# Mutations in a nanobody modelled against bacterial thioredoxin

The starting design is a 125-residue nanobody (VHH) that sits over the active-site region of bacterial thioredoxin, holding it with CDR2 and CDR3. All structures and binding effects described here are computed rather than measured.

Target sequence: MAVQHINDDEYDKLVKEGKPLVVDFWAPWCGPCRMIGPIFEEISNTLGDKVTFAKINVDENQKAASQNGVTSIPSIIFFKDGKRIDTLIGAVPKPMLEQKIKAVFAIQ

Starting design: QVQLVESGGGSVQAGGSLRLSCAASGYTSSIYVFGWFRQAPGKEREGVAALWRGYDSTYYADSVKGRFTVSLDNAKNTVYLQMNSLKPEDTALYYCAASTRKSAGVRPWDGFDYWGQGTQVTVSA

Numbering is sequential along each chain, without an antibody numbering scheme. In the binder's CDR2, W52 and Y55 rest on target G31 and P32, with Y55 also reaching M35, and S57 hydrogen-bonds to target R34. Binder Y59, A104 and P108 gather around target W29. In CDR3, A104 also forms a backbone-to-backbone hydrogen bond with target I73, and V106 lies along target V70, T71 and S72.

Each mutant is built on and compared with the template, the best design up to that point. Mutated positions always belong to the binder.

## S103→F

Under S103→F, predicted affinity for the target goes down. The CDR3 serine only grazes target P32, S72, I73, I89 and G90, and the mutant has no reliable placement. A phenyl ring may be too bulky for this space. The template is unchanged.

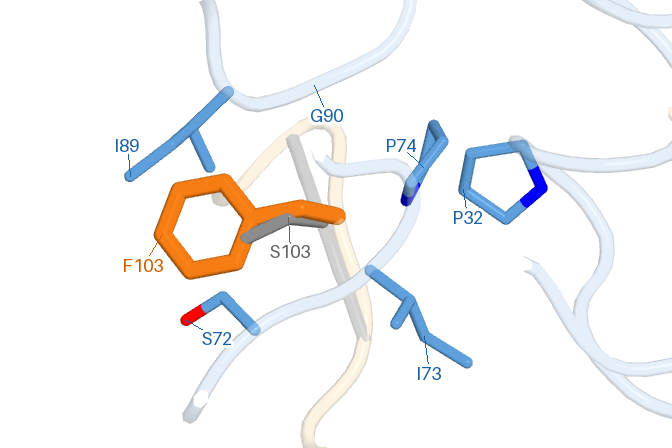
S103→F near target P32, S72, I73 and I89, with the old side chain in gray, the new one in orange and target residues in blue. The close-ups each come from a single predicted structure, whose polar contacts are dashed; the text follows the consensus of the predictions, so the two can differ.

## S57→R

S57→R is predicted to weaken binding. The serine hydrogen-bonds to target R34, whereas the arginine mutant cannot be positioned with confidence. A long, positive side chain beside another arginine plausibly brings both repulsion and crowding, and serine stays.

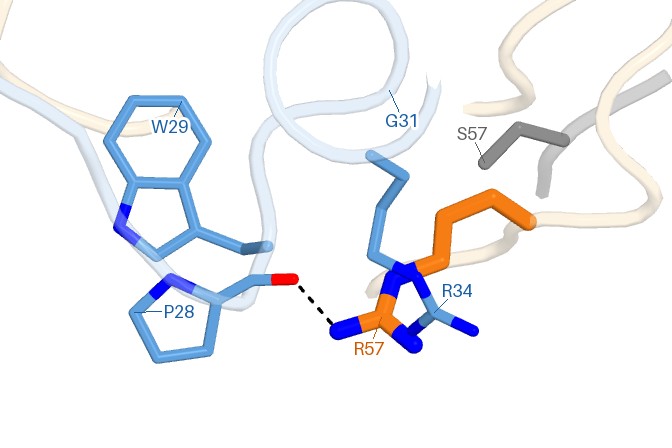
S57→R beside target W29, G31 and R34.

## S103→D and G105→P

Introducing S103→D and G105→P is expected to raise binding, and this mutant becomes the template. D103 lies against target S72 and hydrogen-bonds to it. P105 skims target W29 and T71 to I73, much as glycine does, but may stiffen CDR3. Binder W52 gains a hydrogen bond to the target W29 backbone and A104 settles against I73, while V106 loses its packing with S72. This comparison cannot divide the credit between the mutations.

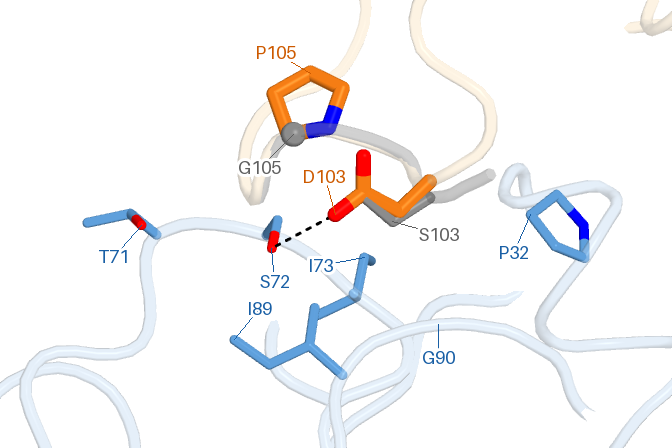
S103→D and G105→P near target P32, T71, S72 and I73.

## P108→R

Following P108→R, modelled binding is greatly reduced. The proline ring rests against target W29, and with arginine no dependable complex emerges. Losing a compact, rigid partner for the indole ring is a likely cause, so proline is kept.

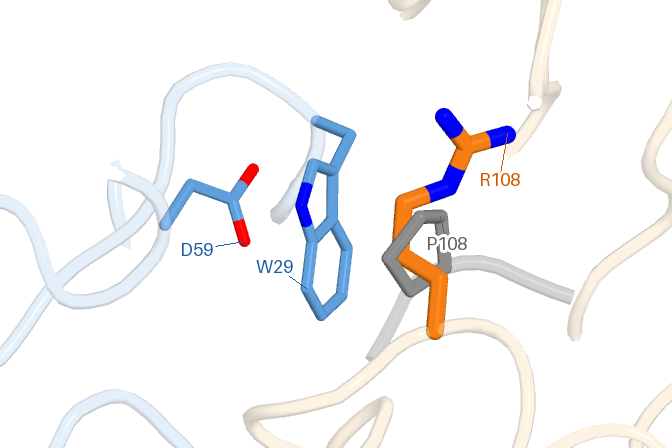
P108→R beside target W29 and D59.

## W52→F and P108→H

Incorporating W52→F and P108→H is predicted to reduce affinity sharply, and the binding mode becomes uncertain. In the template, W52 covers target C30, G31 and P32 and hydrogen-bonds to the W29 backbone. Phenylalanine is smaller and lacks the indole NH donor, while histidine replaces the proline resting on W29. Either change could be responsible, and neither is retained.

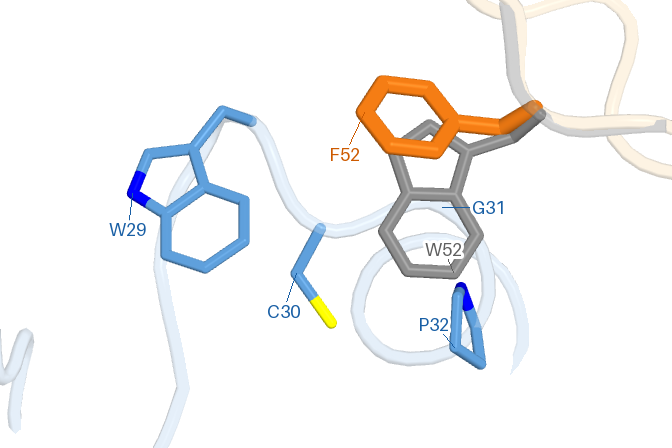
W52→F near target W29 to P32, with the mutant laid onto the template's pose.

## Y59→F and R107→G

Under Y59→F and R107→G, computed affinity falls steeply, and the pair is discarded. In the template, Y59 leans on target W29, and R107 brushes W29 and Q62. The mutant has no trustworthy placement. Phenylalanine preserves the aromatic ring, whereas glycine may loosen CDR3, but the two effects are not separated here.

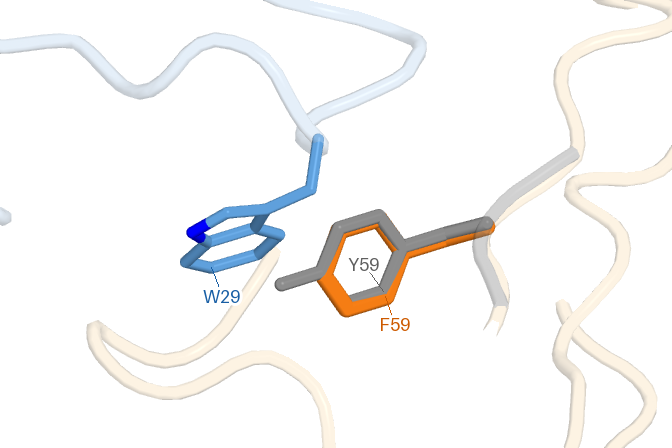
Y59→F beside target W29.

## Y55→V

The predicted effect of Y55→V is to weaken binding greatly. Tyrosine spreads across target G31, P32 and M35, and the valine mutant finds no convincing fit. A short, branched side chain probably cannot cover this largely nonpolar start of a helix. Tyrosine remains.

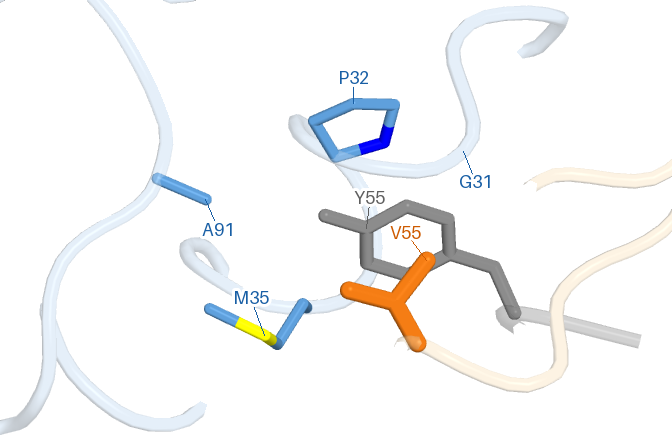
Y55→V near target G31, P32 and M35.

## S57→T and V106→T

Introducing S57→T and V106→T is expected to raise binding, and both pass into the template. T57 trades the serine's hydrogen bond to target R34 for close contact with W29, G31 and R34, plausibly through its added methyl group. T106, similar in shape to valine, keeps the contacts with target V70 and T71. The visible change is at position 57, although neither mutation is tested alone.

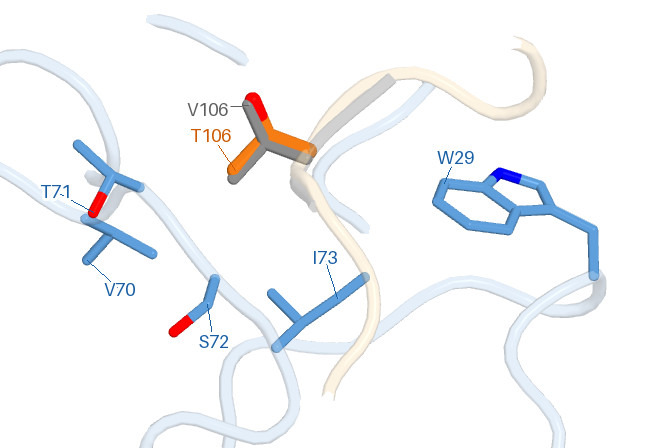
V106→T beside target V70, T71 and S72.

## Y59→F and P105→I

Following Y59→F and P105→I, predicted binding is much reduced, and the template stands. Y59 ordinarily lies on target W29, with P105 lightly touching W29 and T71 to I73, but the mutant cannot be placed reliably. Isoleucine adds bulk and removes proline's backbone constraint, which may disturb CDR3, though its effect is mixed with that of F59.

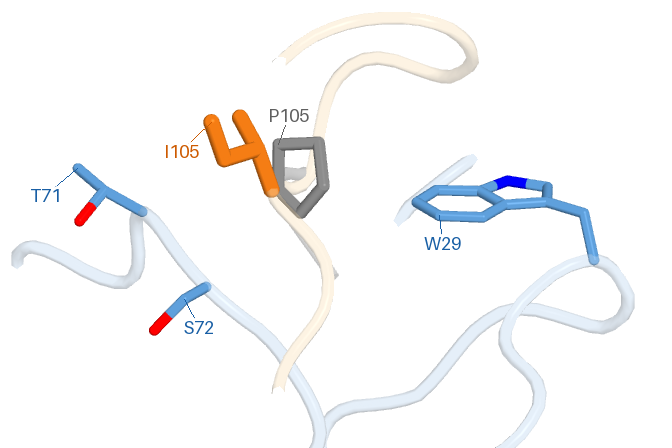
P105→I near target W29, T71 and S72.

## P105→L

Incorporating P105→L is predicted to reduce affinity greatly, so proline stays. Leucine makes the same glancing contacts with target W29, T71, S72 and I73. The contacts therefore do not explain the loss, which may instead reflect proline's influence on loop shape.

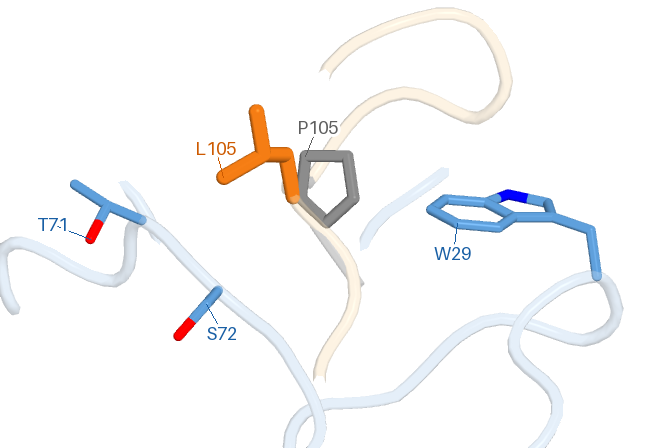
P105→L near target W29, T71 and S72.

## G54→Y

Under G54→Y, predicted affinity goes up, and the mutant becomes the template. Neither residue at this CDR2 position makes a lasting contact with the target, so any benefit appears indirect. Replacing a flexible glycine might steady the loop that carries binder W52 and Y55.

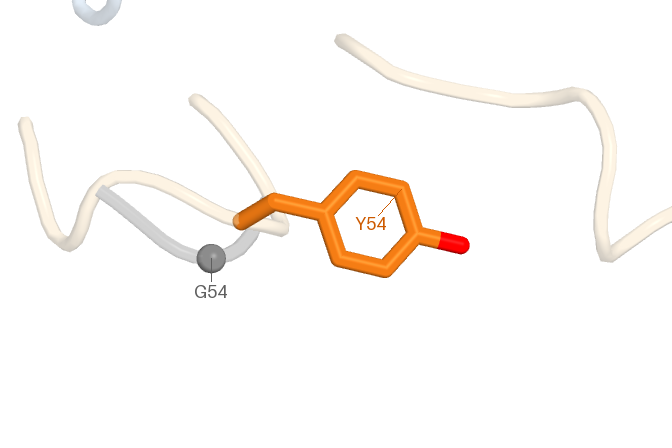
G54→Y, with no target residue close enough to be drawn.

## Y59→I

Y59→I is computed to weaken binding substantially and is not kept. Isoleucine still meets target W29, and binder D103 even gains packing and a hydrogen bond with target S72, an interaction that is not steady in the current template. A flat aromatic ring may suit W29 better than a branched aliphatic chain does.

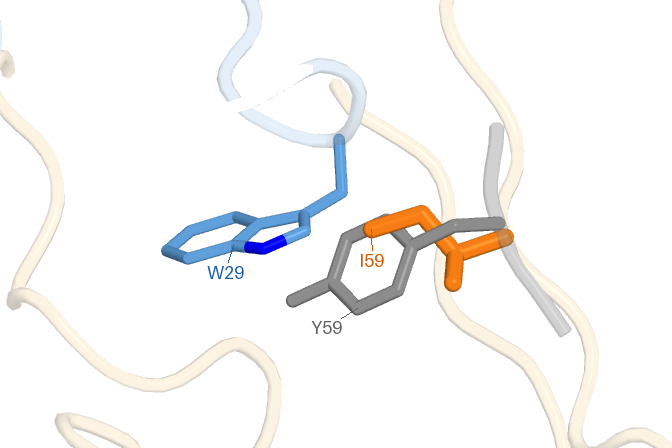
Y59→I beside target W29.

## Y55→N

Introducing Y55→N is expected to lower binding greatly, leaving the template unchanged. Asparagine hydrogen-bonds to the target G31 backbone but gives up tyrosine's coverage of G31, P32 and M35. Binder W52 and A104 lose their packing with target C30, and A104 also loses it with I73. New hydrogen bonds from binder D103 to S72 and between the backbones of T106 and target T71, along with D103 contact at I89, apparently cannot replace the buried nonpolar surface.

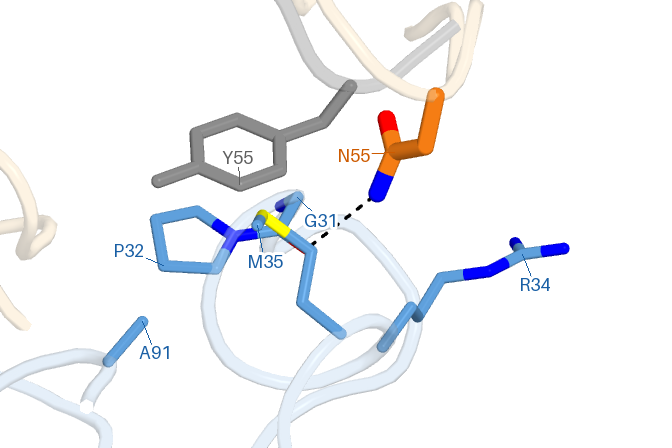
Y55→N near target G31, P32 and M35.

## W52→N and R101→M

Following W52→N and R101→M, modelled binding is sharply reduced, and neither mutation is carried forward. N52 keeps none of tryptophan's hold on target W29 to P32, and M101 loses arginine's faint contact with T71 and S72. The binder shifts, with Y55 slipping off target G31 and A104 no longer packing against I73. Loss of the large indole is the likelier cause, but it is not isolated.

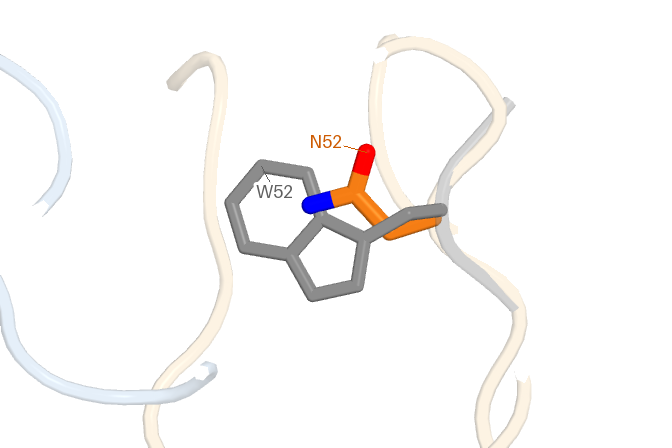
W52→N, with the template binder laid onto the new pose and no target residue close enough to be drawn.

## P105→G

Incorporating P105→G is predicted to reduce affinity greatly, and proline is retained. In this template P105 sits firmly against target W29, whereas glycine only skims W29 and T71 to I73. Binder D103 gains a hydrogen bond to target S72, to little apparent benefit. Since both glycine and the larger leucine fare poorly, proline's rigid ring probably matters more than size.

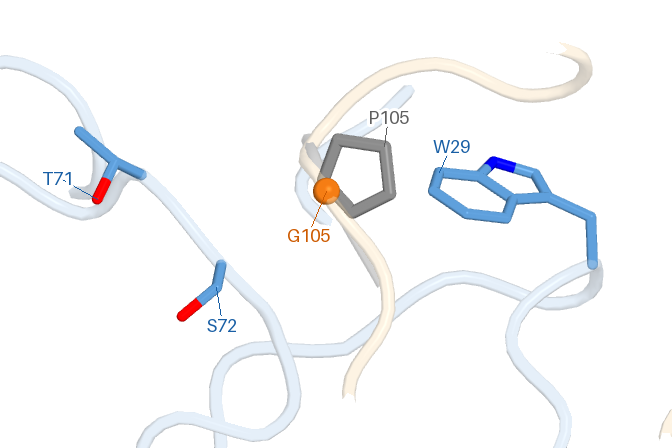
P105→G near target W29, T71 and S72.

## Y59→F and T106→V

Under Y59→F and T106→V, predicted affinity holds about steady, and the template is not replaced. F59 still lies on target W29, and V106 on V70 and T71. Unless the effects cancel, neither hydroxyl group matters much. This suggests that R107→G and P105→I drive the losses in the earlier pairs containing Y59→F.

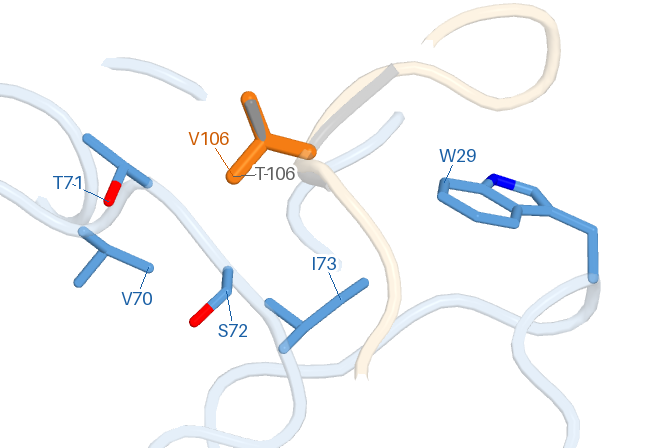
T106→V beside target V70, T71 and S72.

## Y55→G

The expected effect of Y55→G is to weaken binding severely, so tyrosine stays. Glycine leaves target G31, P32 and M35 without this ring's cover, and binder A104 loses its packing with I73. Binder D103 gains contact with target S72 and I89, including a hydrogen bond to S72. As with valine and asparagine, the missing aromatic surface probably accounts for the loss.

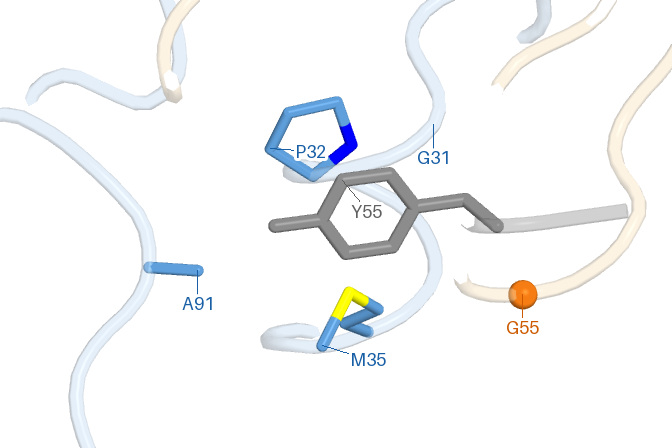
Y55→G near target G31, P32 and M35.

## R101→E

Introducing R101→E is predicted to raise binding, and the mutation is kept. Arginine only brushes target T71 and S72, and glutamate makes no persistent contact. The contacts do not explain the gain, although the charge reversal might alter long-range electrostatics or the conformation of CDR3.

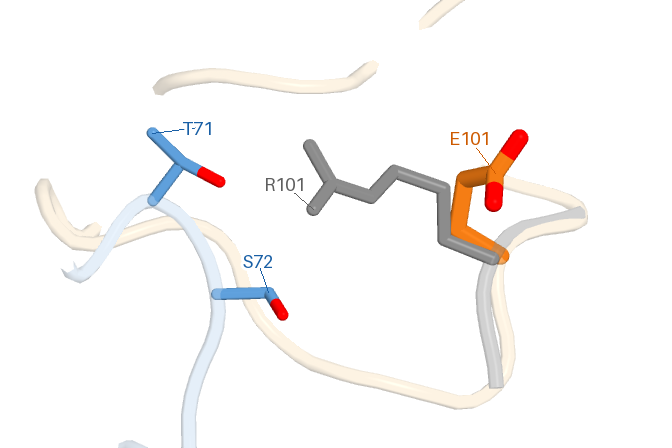
R101→E near target T71 and S72.

## The resulting design

The best design carries G54→Y, S57→T, R101→E, S103→D, G105→P and V106→T. Its predicted binding is far better than that of the starting design, and its interface is modelled with confidence.

Final design: QVQLVESGGGSVQAGGSLRLSCAASGYTSSIYVFGWFRQAPGKEREGVAALWRYYDTTYYADSVKGRFTVSLDNAKNTVYLQMNSLKPEDTALYYCAASTEKDAPTRPWDGFDYWGQGTQVTVSA

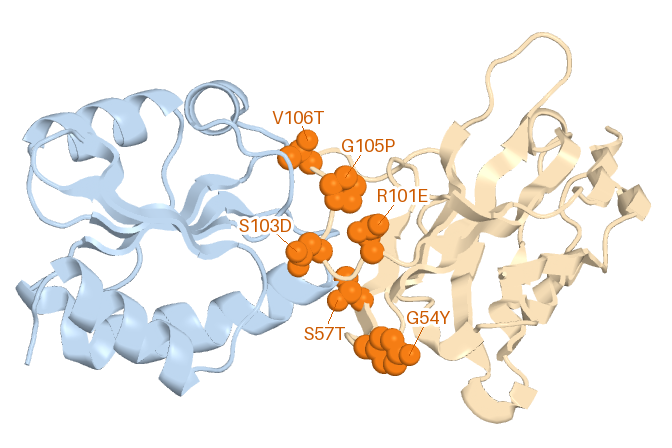
The whole final complex, with the target in pale blue, the binder in pale orange and side chains that differ from the start as orange spheres.

## What the target wants from a binder

The predictions favor broad aromatic cover over target C30, G31, P32 and M35. Binder Y55 and W52 provide it, with tryptophan also hydrogen-bonding to the W29 backbone. Around target W29, they favor rings: tyrosine or apparently phenylalanine at binder position 59, and proline at 105 and 108. Binder A104, which is never varied, fits against target W29, C30 and I73 and pairs with the I73 backbone.

Compact side chains suit the edges, with threonine at binder position 57 beside target R34, and threonine or valine at 106 along V70 and T71. Binder Y54 and E101 are favored without steady target contact. D103 is carried along, but its own contribution is unresolved.

The predictions disfavor shrinking the aromatic residues, replacing either proline, placing arginine opposite target R34 and putting a bulky ring at binder position 103. Extra hydrogen bonds elsewhere do not make up for lost packing around target W29 to P32.